The target is the sulfurtransferase-like selenium metabolism protein YedF from a Clostridiales bacterium.

Target sequence: MAENNNKQLNGKLSAATVRGSQTLGVLLPEPMLEITPGGRPDPTVILRSERLGEGDLELGSRLMKEFLQALLACPEPPQALLCYHSAVLLALEDSPVQDAMRQLEARGCEILVCASSLAALAGSRQLAAGRSATLAELVERMCKARQTLWP

Starting binder sequence: LTEEQRRDLEEYLEFLFEEAEYNAQNYGKFERYEDAARDPSNSPGDRARYEEVAEGFYDNYEEEQAIIMALIERVEEALAA

Computed backbone of the complex, before any changes:
Amino acid sequence: MAENNNKQLNGKLSAATVRGSQTLGVLLPEPMLEITPGGRPDPTVILRSERLGEGDLELGSRLMKEFLQALLACPEPPQALLCYHSAVLLALEDSPVQDAMRQLEARGCEILVCASSLAALAGSRQLAAGRSATLAELVERMCKARQTLWP
Amino acid sequence: LTEEQRRDLEEYLEFLFEEAEYNAQNYGKFERYEDAARDPSNSPGDRARYEEVAEGFYDNYEEEQAIIMALIERVEEALAA
């Protein structure tokens, strides 16, 4: 996969952004505007399971909760959170992480939840966060993302 | 302006135009949630949630766009000096 190439490209853009923003600050000092060196590192996060990692199920469930809490602690939310397969369970009304998912969405993270996975796994439960989307839309969003993370 | 300063500002300007294009994709978040909020096949509760979320996406887009355009204006001022 080309995920390492994305990091290399962002590093190059970061250098140009740093020089330009520093030069601008010297020539026209301006309070109040945030100048972001290296652009916006707001990745698209893809979740393919309700658990983080394989093996111990209880550990995987705990790590997923901690992962989402750590995302909330970041200064900027991810650009998007794409959920398919059993990851759709995280977005349901009975999810133990529904508050974290709603908070991420409220901070500007777009949450897409695979419709066919919901049909297979959700039963009568409703989404508490995000919106239902086709797998085709999820794939399109993966292809368009500047940067993807697959925890 | 030194030649180095001019080059740095021109590269930054290109970056800022790319960021503005990227932020137009973020406007798409607002549009998609507004479409969902207007879709009568969605329940009234879901439509209300989508409208609230859409409003948040629009506010985020507007804030980011204002910052990018202000920076573009400042860079163009510096290049014109």

The structures and binding effects described here may be plausible, but all are computed and none has been measured.

In terms of predicted binding, Asp8Ala is neither a gain nor a loss relative to the template, the best design so far and at this point the starting binder. Asp8, in the binder's first helix, forms a salt bridge with the target's Arg19 and a hydrogen bond with its Thr23. Alanine still touches Arg19 but can make neither bond, which suggests that these bonds contribute little. The template keeps Asp8.

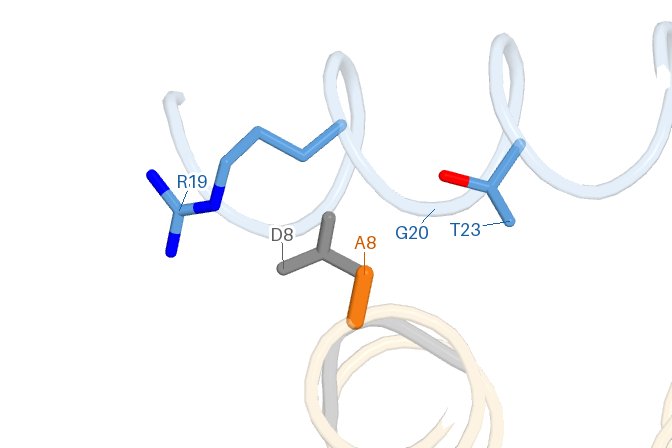
Asp8Ala beside the target's Arg19 and Thr23, with the old side chain in gray, the new one in orange and target residues in blue. Each close-up shows one of several predicted models, with close polar atoms joined by dashes; the text counts only contacts that most of the models share.

Arg74Glu, applied to the binder's second helix, yields a tighter predicted binder. The arginine lies against the target's Leu24 and Leu28, hydrogen-bonds to the Leu28 backbone and pairs with Glu30. Glutamate gives up the polar links, keeps both leucines and adds the target's Met32. The shorter side chain may fit this nonpolar patch more comfortably, though the contacts do not fully explain the gain. Glu74 enters the template.

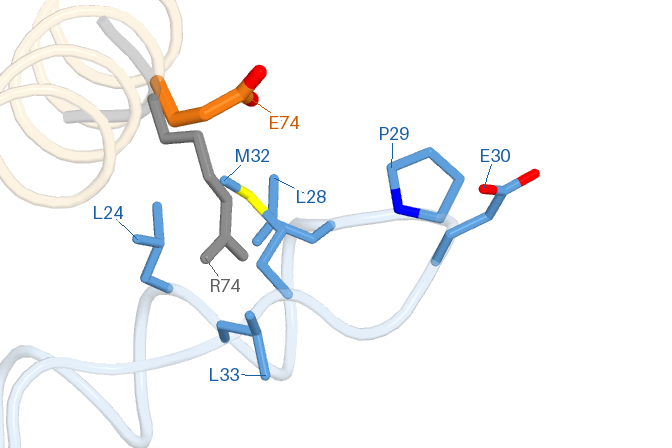
Arg74Glu near the target's Leu24, Leu28, Glu30 and Met32.

Against the target, the Ile67Thr variant is predicted to perform on par with the template. In the second helix, isoleucine rests on the target's Ile35, whereas the smaller, polar threonine meets its Thr17. The binder settles differently, and its Leu1, Gln5 and Asp8 lose contacts. The two arrangements appear comparable, and Ile67 stays.

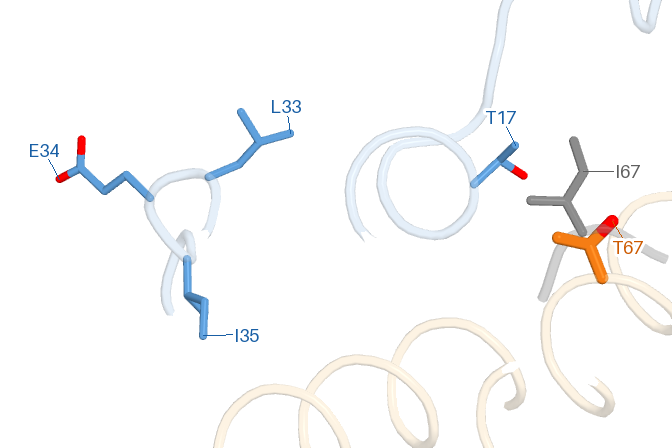
Ile67Thr with the target's Thr17 and Ile35.

Swapped into the template, the Glu64Val change does not appreciably alter modelled binding. This second-helix glutamate pairs with the target's Arg40 in the starting design, but has no consistent partner in the current template, and valine finds none either. Contacts come and go elsewhere, including a lost salt bridge between the binder's Glu11 and the target's Arg19, with no net effect. The change is not kept.

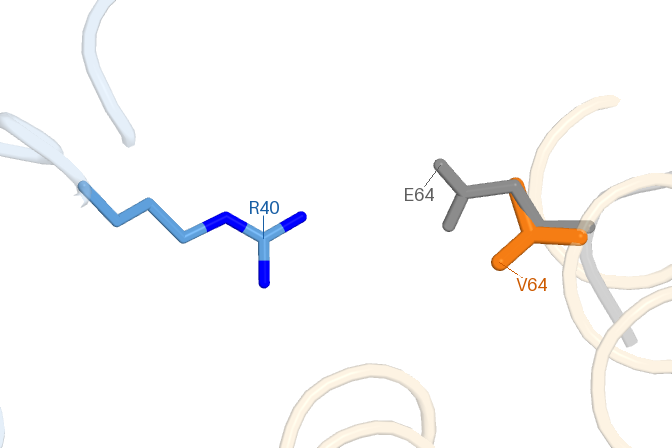
Glu64Val and the target's Arg40.

With Asp46Asn in the binder, the predicted verdict on binding is an improvement. The aspartate, in the second helix, only grazes the target's Gln126, while asparagine hydrogen-bonds to the backbone of its Leu127. An amide can donate a hydrogen bond to a backbone carbonyl, as a carboxylate cannot, which may explain the gain. The binder's Gln25 also replaces its Tyr22 as a partner of the target's Gln79, and its Tyr33 nestles against the target's Glu105 and Glu110. Asn46 is carried forward.

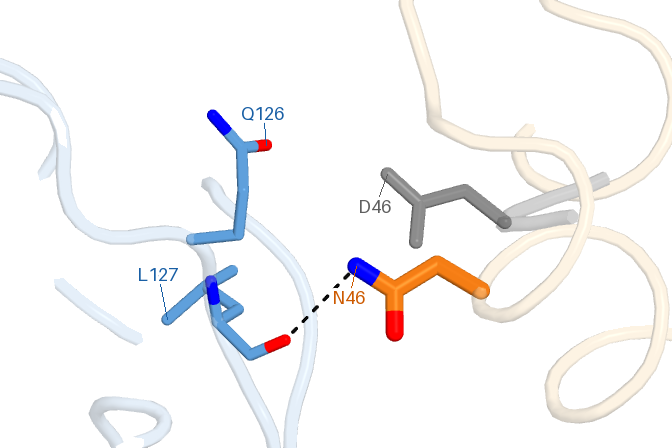
Asp46Asn beside the target's Gln126 and Leu127.

The interaction made by the variant combining Phe15Trp, Tyr22Leu and Tyr50Trp is predicted to lose strength against the template. In the first helix, Trp15 extends beyond the target's Thr17 to Ile35 and Pro37, but Leu22, lacking a hydroxyl, loses the hydrogen bond to the target's Asp42. In the second helix, Trp50 keeps tyrosine's contacts with the target's Gly130 and Arg131, while the binder's Asn46 loses its backbone bond. This variant alone cannot apportion blame, and all three changes are dropped.

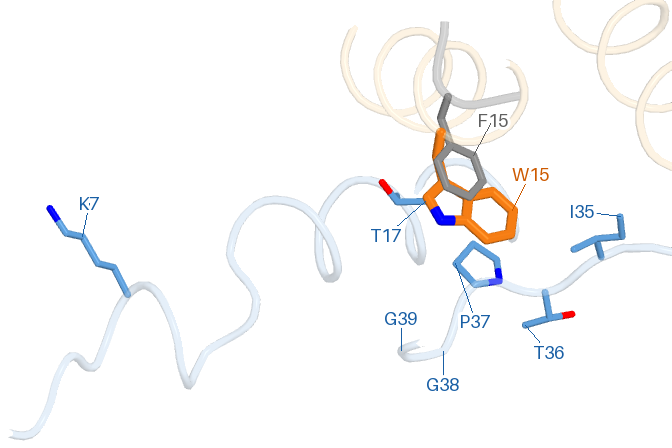
Phe15Trp among the target's Thr17, Ile35 and Pro37.

For computed binding, Glu11Tyr is a step backward from the template. Glu11, in the first helix, touches the target's Ala16 and forms a salt bridge with its Arg19. Tyrosine keeps only the Ala16 contact. The missing charge may matter, but the same bridge disappears without penalty in the Glu64Val variant, so the bulky ring may also be at fault. Glu11 remains.

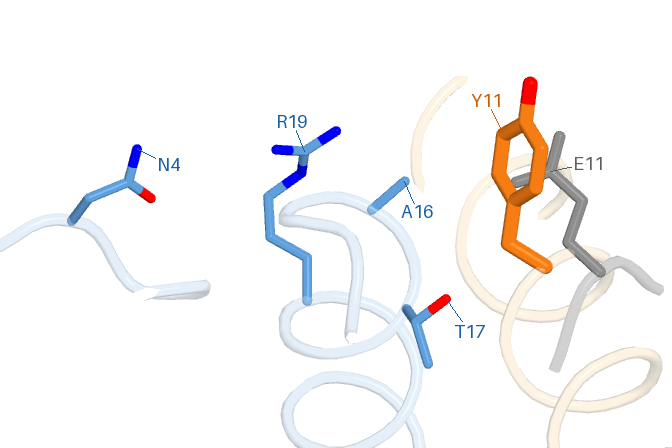
Glu11Tyr next to the target's Ala16 and Arg19.

Asp8Trp yields a binder predicted to be roughly equivalent to the template. The indole abandons the target's Arg19 for its Thr17, Ser21 and Leu24, and the binder moves. Its Tyr12 gains a bond to the backbone of the target's Ile35, while its Leu1, Gln5 and Leu9 lose contacts. As with alanine, the salt bridge seems dispensable, and Asp8 is left in place.

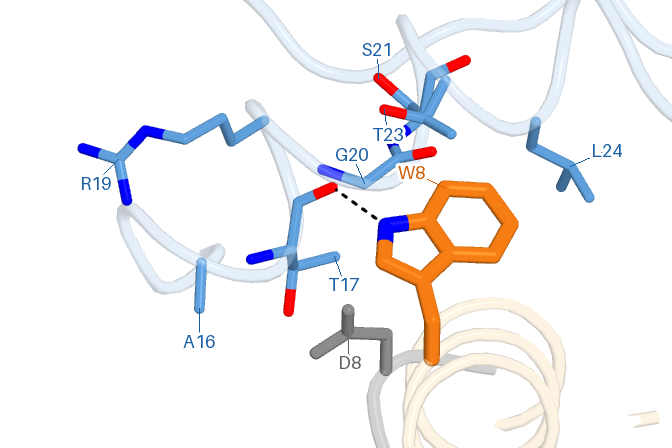
Asp8Trp with the target's Thr17, Arg19, Ser21 and Leu24.

The Arg49Met variant performs far worse than the template in the predictions. From the second helix, Arg49 forms a salt bridge with the target's Glu105, lies along Ala129 and hydrogen-bonds to the Gly130 backbone. Methionine touches the target's Ala128 and Ala129 but supplies neither polar bond. The site seems to need the guanidinium group, which can engage a carboxylate and a backbone carbonyl at once. Arg49 is retained.

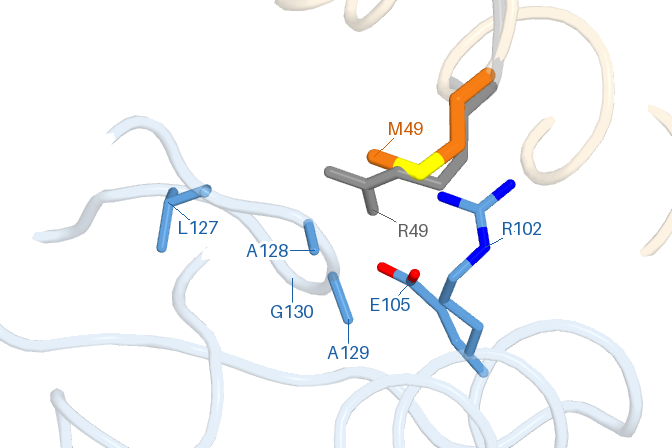
Arg49Met near the target's Glu105, Ala128, Ala129 and Gly130.

Introduced together into the template, Leu1Met, Phe15Tyr and Phe17Tyr boost predicted binding. At the binder's amino terminus, Met1 gives up leucine's contact with the target's Leu27, and position 17, in the first helix, has no regular partner before or after. Phe15 touches only the target's Thr17, whereas Tyr15 also reaches Lys7, Leu13 and Pro37 and hydrogen-bonds to the Pro37 backbone. The binder's Leu16 joins it against that proline. The contacts point toward Tyr15, but no variant isolates its contribution, and all three changes enter the template.

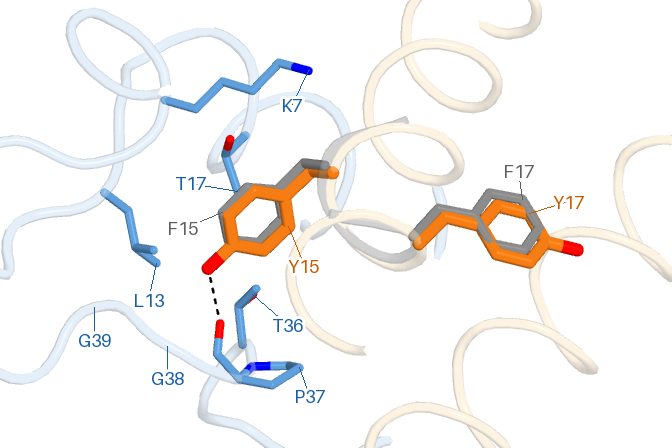
Phe15Tyr and Phe17Tyr, with the target's Lys7, Leu13, Thr17 and Pro37.

With Tyr50Glu in the binder, computed binding worsens. Tyr50 hydrogen-bonds to the backbone of the target's Gly130 and lies against its Arg131. Glutamate might seem a natural partner for that arginine, yet it merely brushes the segment. The binder repositions, losing links to the target's Pro37 and Arg146. The ring and its bond probably serve better here than an opposite charge, and Tyr50 stays.

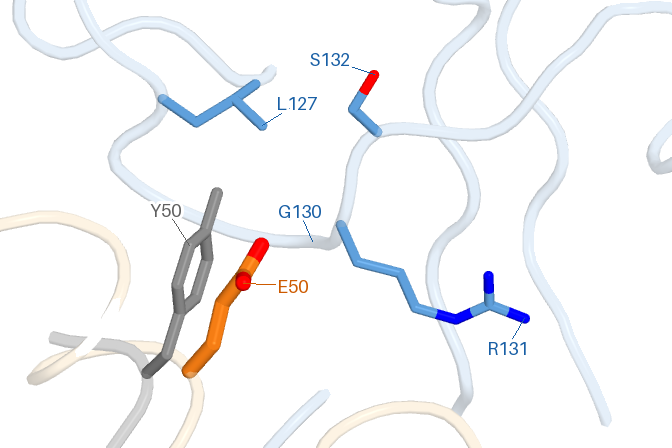
Tyr50Glu beside the target's Gly130, Arg131 and Ser132.

The modelled interaction of the variant carrying Tyr15Trp, Glu18Leu and Arg49Lys is much weaker than the template's. Trp15 trades the target's Lys7 and Pro37, backbone bond included, for Gly38 and Gly39. Leu18, in the first helix, loses glutamate's salt bridge to the target's Lys7. Lys49 preserves the positive charge but none of arginine's bonds to the target's Glu105 and Gly130, and the binder's Asn46 loses its bond too. The Arg49Met result makes position 49 a likely contributor, although the effects are not separated here. None of the changes is kept.

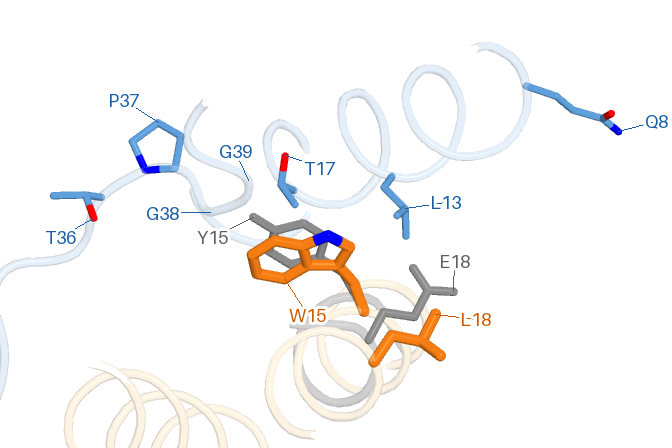
Tyr15Trp and Glu18Leu near the target's Leu13, Thr17, Pro37, Gly38 and Gly39.

In terms of predicted binding, Glu18Ala leaves the binder about level with the template. Alanine removes the salt bridge to the target's Lys7 and offers no replacement. Such ion pairs often add little when water competes for both charges, and losing this one is unlikely to explain the preceding variant's large decline. The template keeps Glu18.

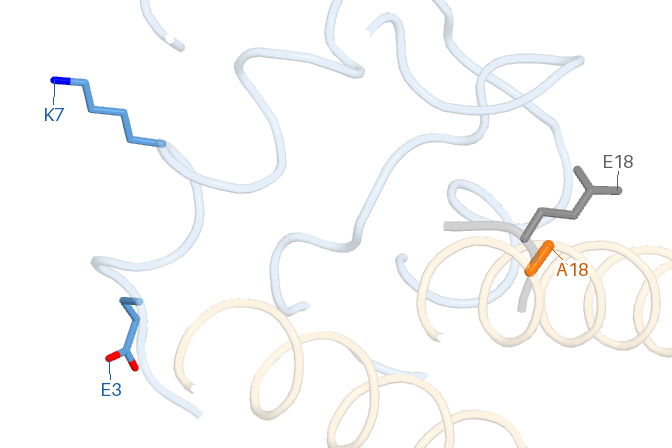
Glu18Ala with the target's Glu3 and Lys7.

Arg32Asp, applied to the first helix, yields a far looser predicted binder, one that cannot be placed on the target with confidence. Arg32 forms a salt bridge with the target's Glu110 and lies against its Arg131, despite the like charges of that residue and Arg141. Aspartate is shorter and would presumably repel Glu110, though no new contacts can be trusted. The pairing with Glu110 seems to outweigh the positive neighbors, and Arg32 remains.

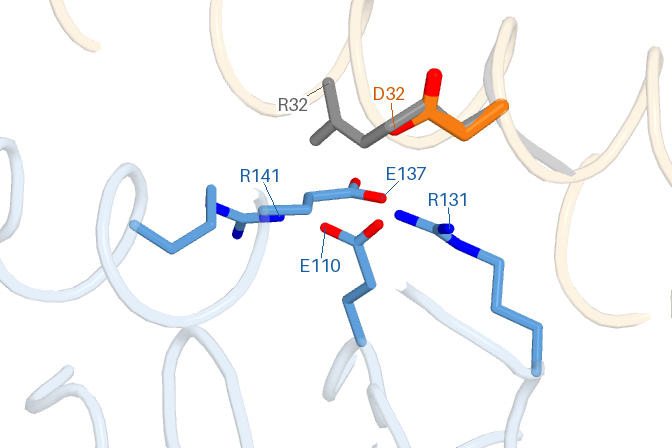
Arg32Asp laid onto the template's pose, with the target's Glu110, Arg131, Glu137 and Arg141.

Against the target, the Gln5Leu variant is expected to perform about as well as the template. Both side chains rest on the target's Thr23 from the start of the first helix, so polarity seems unimportant there. The binder's Glu11 and Glu14 gain contacts with the target's Lys7, while its Tyr15 loses the bond to Pro37 and its Leu16 leaves that proline. These exchanges apparently balance, and Gln5 stays.

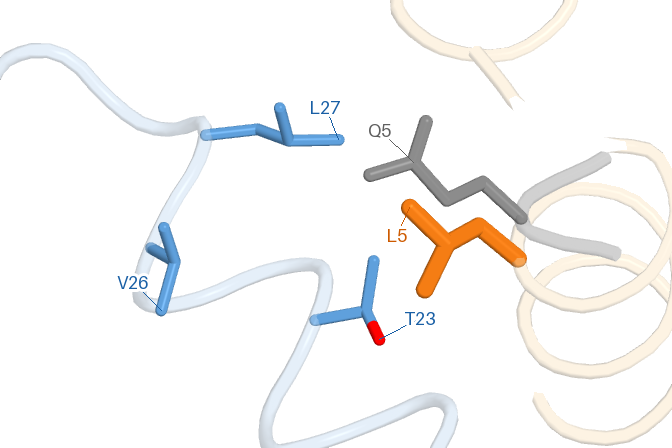
Gln5Leu beside the target's Thr23, Val26 and Leu27.

Swapped into the template as a group, Tyr12Trp, Asn60Ser and Val75Glu impair predicted binding. In the first helix, Trp12 keeps the target's Thr17 and Gly20 but loses tyrosine's contact with Ser21 and hydrogen bond to Thr36. In the second, position 60 goes from marginal contact to no lasting contact, and Glu75 puts a charge where valine meets the target's Leu24, forfeiting that packing. The binder also shifts. Positions 12 and 75 are both plausible causes, and the whole set is discarded.

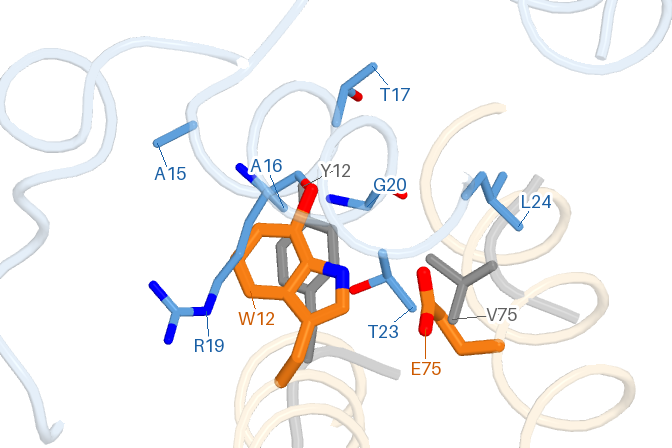
Tyr12Trp and Val75Glu with the target's Thr17, Gly20 and Leu24.

With Glu11Asp in the binder, the computed verdict is that binding holds steady. In this template Glu11 only skims the target's Ala16 and Arg19. Aspartate meets the target's Ile35 as the binder realigns, exchanging links to Thr23 and Arg19 for a salt bridge between its own Glu19 and the target's Arg40. A small acid thus seems acceptable where tyrosine, in an earlier template, is not. Glu11 is kept.

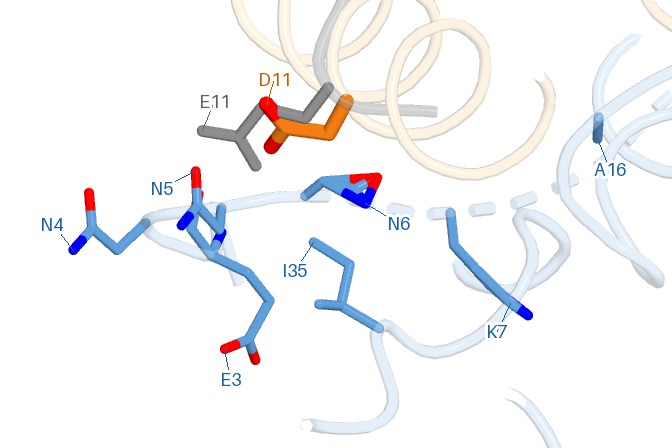
Glu11Asp near the target's Lys7, Ala16 and Ile35.

The interaction made by the Tyr50Trp variant, this time a lone change, is predicted to lose strength against the template. Tryptophan preserves the bond to the target's Gly130 and the contact with Arg131, so local contacts do not explain the decline. The binder sits differently, however, gaining the target's Arg40 but losing links to Pro37, Asp42 and Arg146. Since glutamate also displaces the binder, tyrosine's particular size and shape may set its position. Tyr50 is retained.

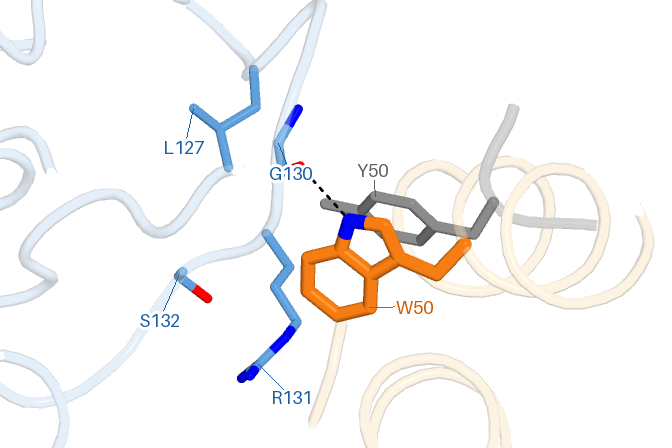
Tyr50Trp beside the target's Leu127, Gly130 and Arg131.

The best design overall carries Leu1Met, Phe15Tyr, Phe17Tyr, Asp46Asn and Arg74Glu. It is predicted to bind far better than the starting binder, through a confidently modelled interface.

Final binder sequence: MTEEQRRDLEEYLEYLYEEAEYNAQNYGKFERYEDAARDPSNSPGNRARYEEVAEGFYDNYEEEQAIIMALIEEVEEALAA

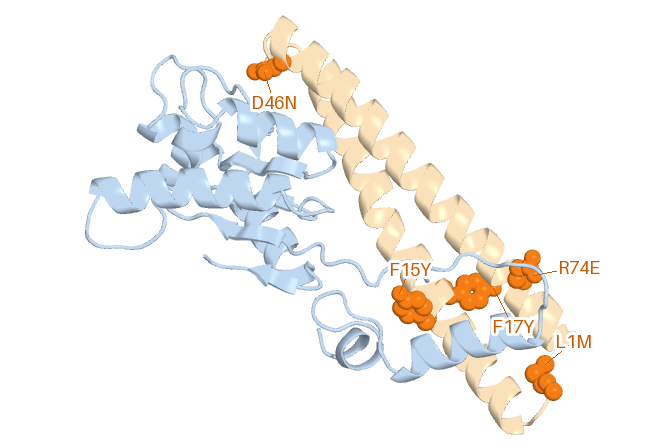
The final complex, with the target in pale blue, the binder in pale orange and the side chains that differ from the start as orange spheres.

The predictions favor, above all, a binder that engages the target's Glu105, Glu110 and the segment from Leu127 to Arg131. Arginines at binder positions 32 and 49 pair with the glutamates, tyrosine at 50 fits against Gly130 and Arg131, and a neutral amide at 46 bonds to the Leu127 backbone. The binder's Lys29, Tyr33, Val53 and Phe57 surround this region, though none is varied.

Elsewhere, the favored design has tyrosines at 12, 15 and 22, hydrogen-bonded to the target's Thr36, Pro37 backbone and Asp42, and valine at 75 against its Leu24. The evidence for these comes only from combined changes. Glutamate is preferred to arginine at 74, while binder positions 5, 8, 18, 64 and 67 tolerate the single changes tried. The predictions argue against reversing the charge at 32, removing the guanidinium at 49, placing glutamate or tryptophan at 50, and placing tyrosine at 11.